# A nanobody against an HxlR family regulator

The target, a bacterial transcriptional regulator of the HxlR family: MTKKDKSAYCPVDYAFQRIGGKYKGRILWYLKDGIMRYGELKRIVEGITPKMLTQTLRELESDELIRRKVYKEVPPRVEYRLSETGKELVPFIDQMRIWGEKQMALD

The starting nanobody: QVQLQESGGGLVQPGGSLRLSCAASGDVSSILMLGWYRQSPGKQRELVATIFSDGDTNHVYSVKGRFTISRENAKNAWYLQMNSLKPEDTGVYYCHAHLKLLRESWGQGTQVTVSS

Co-folded model of the target and the binder:
């Protein structure tokens, strides 16, 4: 059973349901090189509000594209990383970035 | 575009210290985050430490307390001070920047060898 069980799954539609929108691709991109904490993501994802960051991270975790880990320290440390499935998306996001950059230069 | 140039690598004994430097040129104001990465023989490149444009830093657990990332405000230069070096720290160290518009830049790498 899929998490987003819809009657007409096209593979492209499936992918965009999980990485579409303003912030998901950017967050996945920034996680490509290792673990980041909530505050670090908030700093590097320009323009994101705490509410949007929290919602976006929840959705990415629900789609099993990232993993959240809480370390029991004082104070507690919370880290985010790509899942193995999420790592598979990085080359795709990179190609989208390259294409987008070329198109933006034509505007 | 941003160009990054590393320096400061070399051969050092266990317990010794090195300071790596990363000089940036070009559109330096576009740098959102700078990081040091390392690649040991036969392994994947891994993050070591990061510093954000506001000066906040993070270090991976294996180097915490031994390595310190920093920035020299006037020179567009970043550093990795590496103390108490161990043979497991051997590898090629790369400077990397995340830039605005999801762009990035990598340095060419500098070899660090920790051996007696």
């Amino acid at each position: 059973m899929t998490k987003k069980d819809k009657s007409a799954y096209c593979p492209v539609d499936y992918a965009f349901q999980r990485i579409g929108g303003k912030y998901k691709g950017r967050i996945l991109w920034y996680l490509k090189d290792g673990i980041m904490r909530y505050g670090e993501l908030k700093r590097i994802v320009e323009g994101i509000t705490p509410k949007m960051l929290t919602q976006t991270l929840r959705e990415l975790e629900s789609d099993e594209l990232i993993r959240r880990k809480v370390y029991k320290e004082v104070p507690p440390r919370v880290e985010y990383r790509l899942s193995e499935t999420g790592k598979e998306l990085v080359p795709f996001i990179d190609q989208m970035r390259i294409w987008g950059e070329k198109q933006m230069a034509l505007d | 575009q941003v160009q990054l140039q590393e320096s400061g690598g070399g051969l050092v004994q266990p317990g010794g210290s090195l300071r790596l430097s990363c000089a940036a040129s070009g559109d330096v104001s576009s740098i959102l985050m700078l990081g040091w990465y390392r690649q040991s023989p036969g392994k994947q490149r891994e993050l070591v430490a990061t510093i954000f444009s506001d000066g906040d830093t993070n270090h991976v657990y294996s180097v915490k307390g031994r390595f310190t990332i920093s920035r020299e405000n006037a020179k567009n230069a970043w550093y990795l001070q590496m103390n108490s070096l161990k043979p497991e720290d051997t590898g090629v160290y790369y400077c990397h920047a995340h830039l605005k518009l999801l762009r990035e830049s990598w340095g060419q790498g500098t070899q660090v060898t920790v051996s007696s």

The target site is largely helical. W29, Y30, M36 and I44 offer nonpolar surface, bordered by charged residues such as K32, D33, R37, E40, R43 and E101.

All structures and outcomes here come from computation, not experiment. Each trial makes substitutions in the baseline, the best binder so far, and is ranked against it for predicted binding. Numbering runs sequentially along each chain rather than following an antibody scheme.

## Trial 1: D to T at position 56, L to M at position 102

The pair ranks higher and becomes the baseline. In CDR2, T56 still rests against target R43 but gives up the salt bridge. In CDR3, M102 keeps leucine's contacts with target R26, W29, Y30 and R97, minus a backbone hydrogen bond. Flexible methionine may fit better, though neither substitution is tested alone.

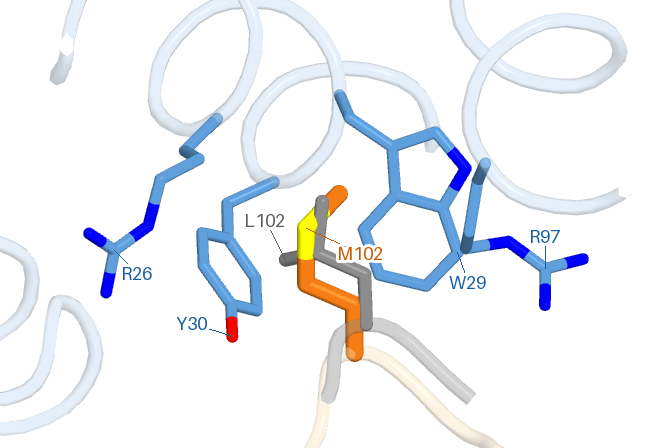
L to M at position 102 beside target R26, W29, Y30 and R97, with the old side chain gray, the new orange and the target blue. The close-ups each come from a single predicted structure, whose polar contacts are dashed; the text goes by what most predictions agree on, which may be fewer bonds.

## Trial 2: N to V at position 58, M to V at position 102

This variant ranks far lower, with no reliable placement on the target. Valine cannot reproduce the hydrogen bonds from CDR2's N58 to target R37 and E40, and may be too short to replace M102.

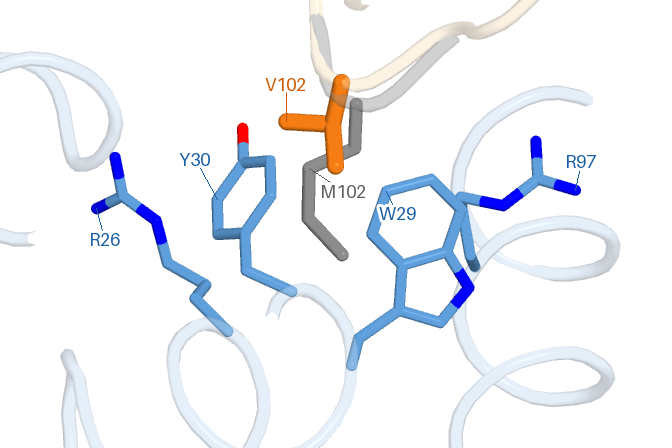
M to V at position 102, laid onto the earlier pose, with target R26, W29, Y30 and R97.

## Trial 3: M to L at position 102, E to S at position 104

The ranking falls steeply, and the binding geometry is uncertain. Leucine was accommodated at the start, so suspicion falls on losing CDR3's E104, which lies against target W29 and forms a salt bridge with K32.

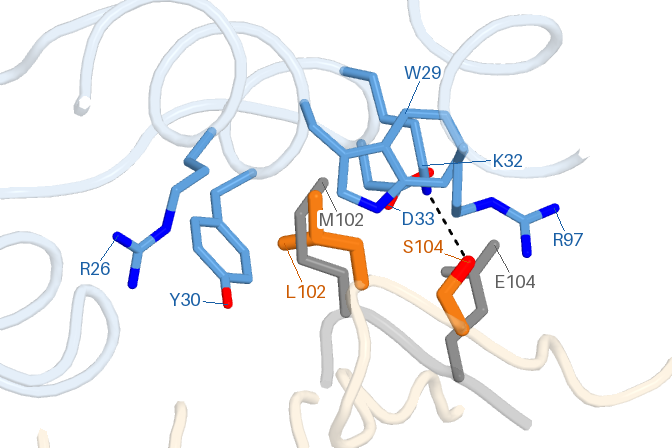
M to L at position 102 and E to S at position 104, with target R26, W29, Y30, K32, D33 and R97.

## Trial 4: T to D at position 56, L to G at position 101

The design ranks about level, so the baseline stays. D56 restores the salt bridge to target R43, and CDR3's G101 trades a glancing contact with target E46 for a backbone hydrogen bond, without net benefit.

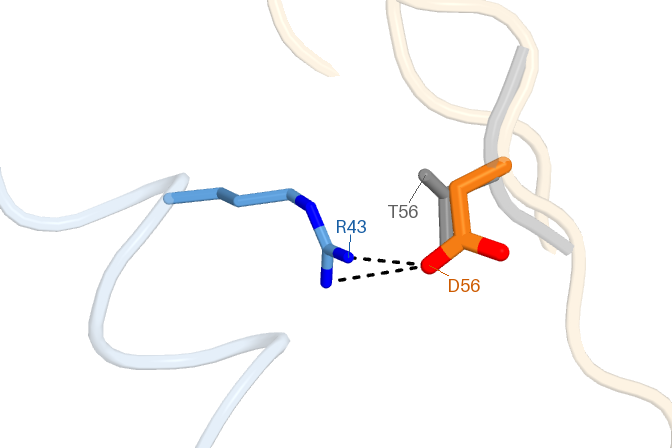
T to D at position 56, with target R43.

## Trial 5: D to V at position 54, H to F at position 98

Together these rank far lower and yield no dependable complex. Valine removes CDR2's D54 salt bridge to target R43. Phenylalanine may be too bulky where CDR3's H98 meets target W29, Y30 and I44.

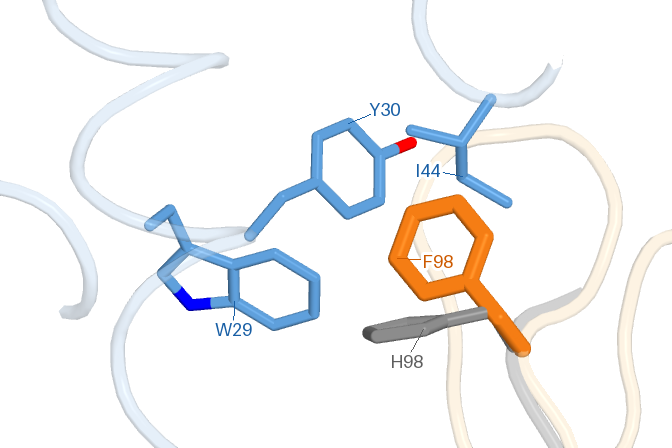
H to F at position 98, laid onto the earlier pose, with target W29, Y30 and I44.

## Trial 6: F to I at position 52, N to P at position 58, R to K at position 103

The ranking is essentially unchanged, and the baseline stands. In CDR2, I52 keeps target R43 but loses E40, and P58 drops asparagine's hydrogen bonds. CDR3's K103 loses the salt bridge to target E101. A new hydrogen bond from binder H59 to target R37 may compensate.

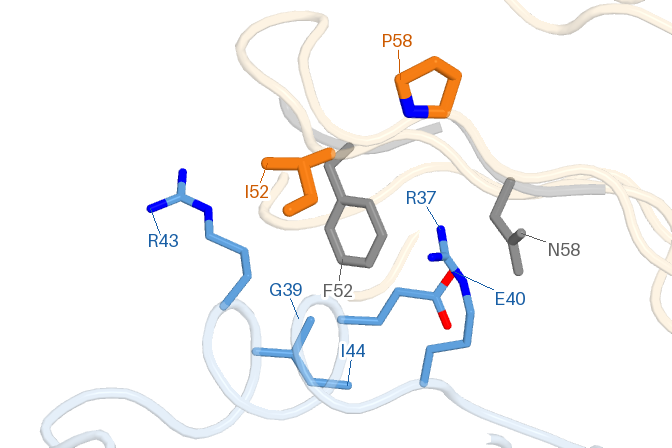
F to I at position 52 and N to P at position 58, with target R37, G39, E40, R43 and I44.

## Trial 7: D to W at position 54, H to Y at position 96

This pair ranks lower. W54 replaces a salt bridge with packing against target E40 and R43, while CDR3's Y96 only grazes the target. The binder moves, perhaps to accommodate tryptophan, and its F52 loses target R43.

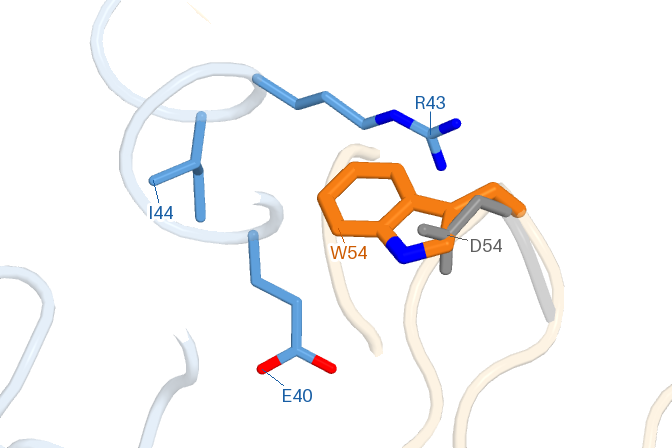
D to W at position 54, the old binder laid onto the new pose, with target E40, R43 and I44.

## Trial 8: F to K at position 52, H to F at position 98

The result ranks far lower, although both positions keep their neighbors. K52 brings positive charge close to target R43, a plausible repulsion. F98 also featured in trial 5's steep fall and may share responsibility.

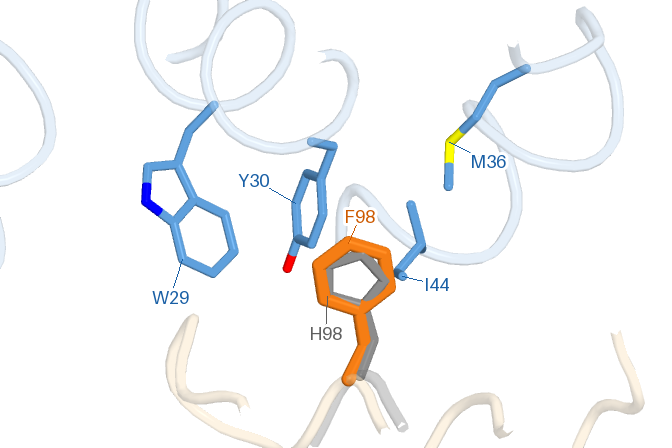
H to F at position 98, with target W29, Y30, M36 and I44.

## Trial 9: F to I at position 52, T to P at position 57

This combination ranks higher and is carried forward. I52 retains phenylalanine's contacts with target E40 and R43. P57, like threonine, makes no lasting contact, but may stiffen CDR2. Binder S53 gains a hydrogen bond to target R43 as the D54 salt bridge disappears, and framework L47 reaches target I35.

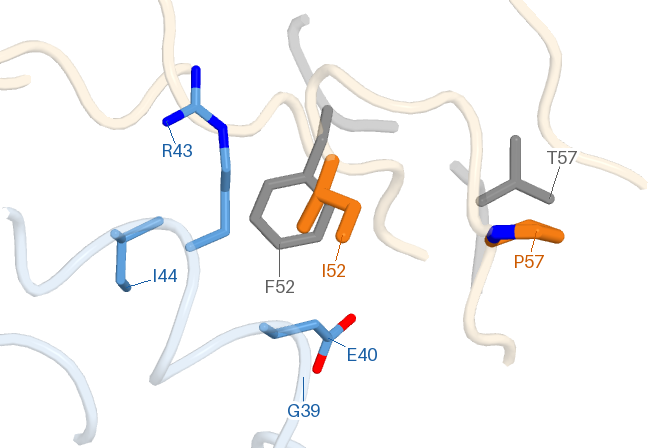
F to I at position 52 and T to P at position 57, with target G39, E40, R43 and I44.

## Trial 10: L to F at position 99, E to W at position 104

The variant ranks far lower and cannot be placed with confidence. CDR3's L99 only brushed target Y30, so losing the E104 salt bridge to target K32 seems the likelier cause, though added bulk could matter.

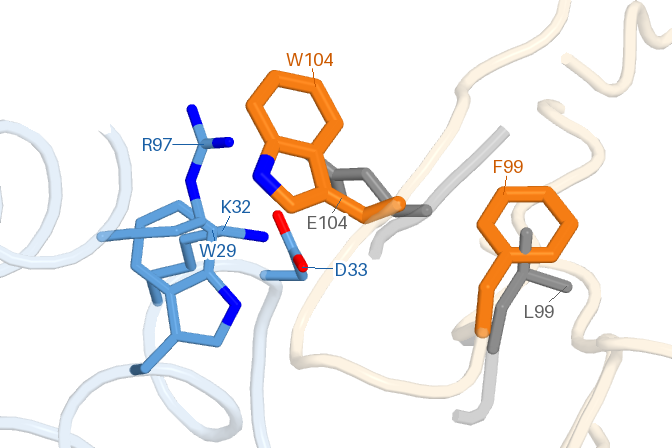
E to W at position 104 and L to F at position 99, with target W29, K32, D33 and R97.

## Trial 11: L to Q at position 32, I to L at position 52, K to G at position 100

These rank alongside the baseline and are not kept. CDR1's Q32 loosens leucine's contact with target I44 and E46, L52 preserves isoleucine's contacts, and CDR3's position 100 stays peripheral. The binder regains its D54 salt bridge but loses that of R103, perhaps an even exchange.

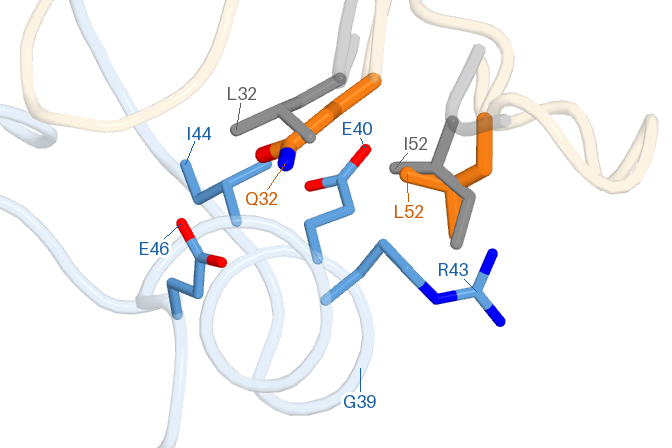
I to L at position 52 and L to Q at position 32, with target G39, E40, R43, I44 and E46.

## Trial 12: T to D at position 56, H to V at position 98

The ranking holds steady, as does the baseline. The binder settles differently, with V98 against target W29 and Y30 where histidine met Y30 and I44. D56, replacing a threonine now out of contact, only skims target E40 and R43.

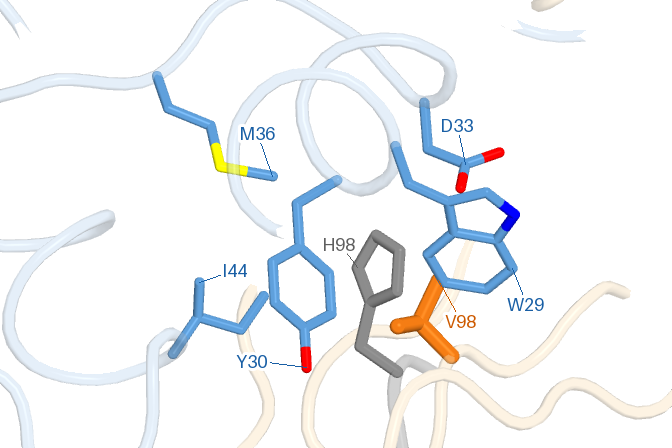
H to V at position 98, with target W29, Y30, D33, M36 and I44.

## Trial 13: T to G at position 50, I to L at position 52

The pair ranks lower. Glycine removes the hydrogen bond from CDR2's T50 to target E40, and L52 also loses E40. Since leucine was tolerated in trial 11, the missing hydroxyl is the likelier cause.

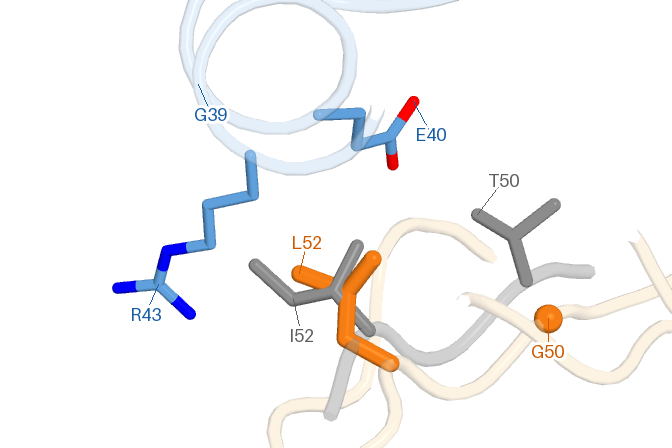
I to L at position 52 and T to G at position 50, with target G39, E40 and R43.

## Trial 14: M to F at position 33, N to A at position 58, H to Q at position 59

This design ranks far lower. The binder repositions, and CDR1's F33 exchanges target E40 for Y30. A58 loses hydrogen bonds to target E40 and R77, while CDR2's Q59 bonds to target R37 instead of R77. Weakened contact around E40 may contribute.

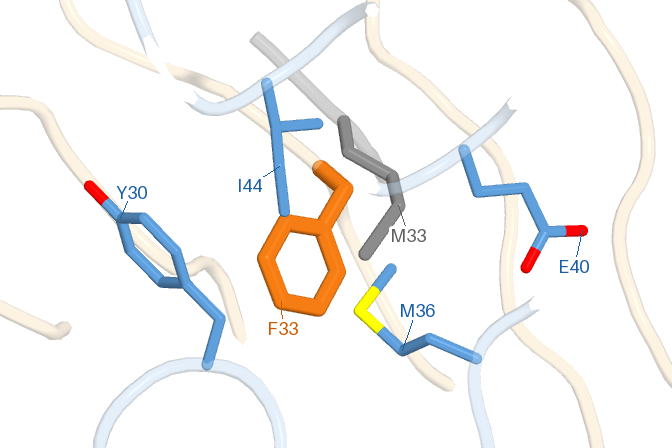
M to F at position 33, with target Y30, M36, E40 and I44.

## Trial 15: H to D at position 59, E to N at position 104

A large drop in rank follows, even though D59 forms a salt bridge with target R77. N104 still touches target W29 but cannot pair with K32, suggesting that glutamate's charge matters despite nearby target D33.

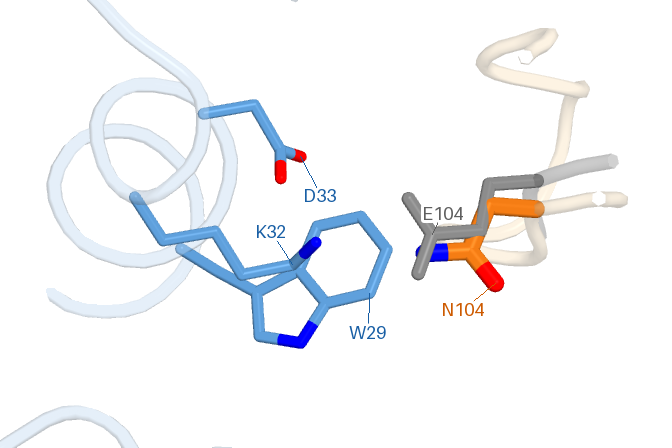
E to N at position 104, with target W29, K32 and D33.

## Trial 16: N to Q at position 58, H to I at position 98, R to H at position 103

These rank far lower. In an altered orientation, Q58 loses asparagine's contacts, and H103 offers target E101 a hydrogen bond in place of a salt bridge. I98 meets target W29 and Y30, as the tolerated valine did, hinting that the cost lies elsewhere.

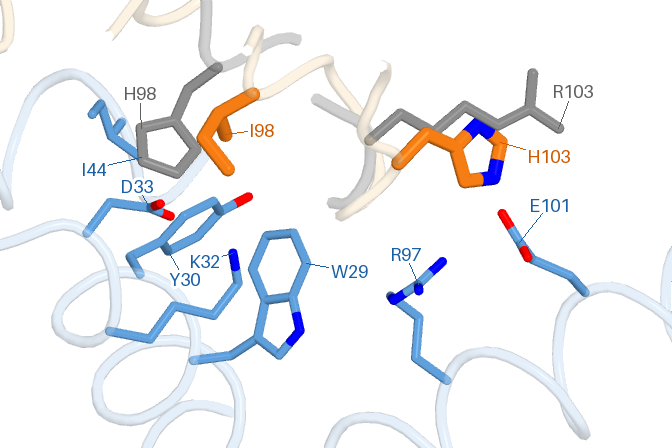
H to I at position 98 and R to H at position 103, with target W29, Y30, K32, D33, I44, R97 and E101.

## Trial 17: T to D at position 56, N to P at position 58, H to V at position 98

The combination ranks higher and becomes the baseline. As the binder reseats, V98 lies against target W29 and Y30, and D56 forms a salt bridge with target R43 despite nearby E40. Only P58 distinguishes this design from trial 12, so proline makes the difference in this setting. It gives up asparagine's hydrogen bonds and merely brushes target R37, which suggests it acts through loop shape.

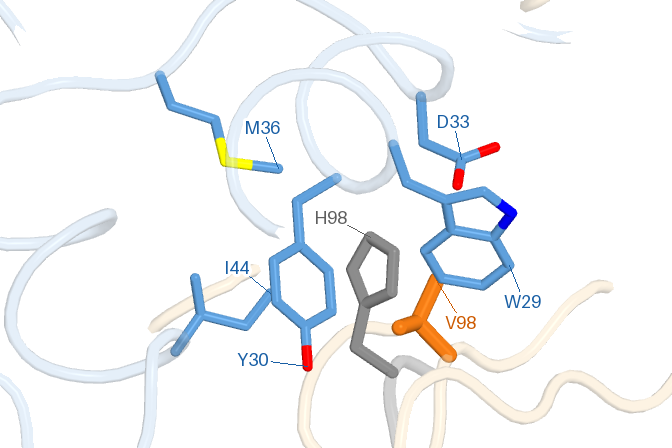
H to V at position 98, with target W29, Y30, D33, M36 and I44.

## Trial 18: L to F at position 32, R to T at position 103

This variant ranks lower and is set aside. F32 keeps target I44 and adds E46, but short, neutral T103 loses the salt bridge to target E101, probably the greater effect.

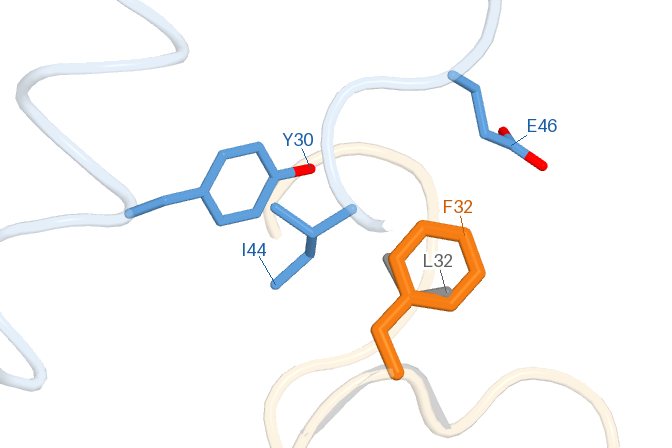
L to F at position 32, with target Y30, I44 and E46.

## The final design

The best design, from trial 17, ranks far higher than the start and has a confidently predicted interface. It carries I52, P57, P58, V98 and M102, with position 56 back to aspartate.

Its sequence: QVQLQESGGGLVQPGGSLRLSCAASGDVSSILMLGWYRQSPGKQRELVATIISDGDPPHVYSVKGRFTISRENAKNAWYLQMNSLKPEDTGVYYCHAVLKLMRESWGQGTQVTVSS

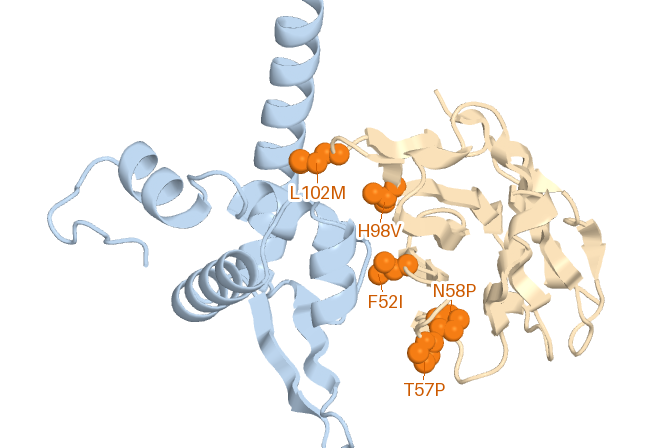
The final complex, target pale blue and binder pale orange, with side chains that differ from the start as orange spheres.

## What the target wants

In CDR3, the predictions favor a long nonpolar side chain at position 102, against target R26, W29, Y30 and R97, and accommodate a compact valine at 98. Binder E104 pairs with target K32, and binder R103 with target E101. Every variant replacing E104 ranks far lower, though always with another substitution.

In CDR2, the predictions favor aliphatic I52 against target M36 and E40, prolines at 57 and 58, and D56 facing target R43. Binder H59 hydrogen-bonds to target R37 and E40. CDR1's L32 and M33 cover target I44, while framework Y37 and L47 meet target D33, and framework Y61 meets target G34 and I35.

The modelled results argue against lysine at binder position 52, phenylalanine at 98, glycine at 50, nonpolar residues at 54 and neutral ones at 103 or 104. Because the substitutions come in groups, these preferences remain inferences.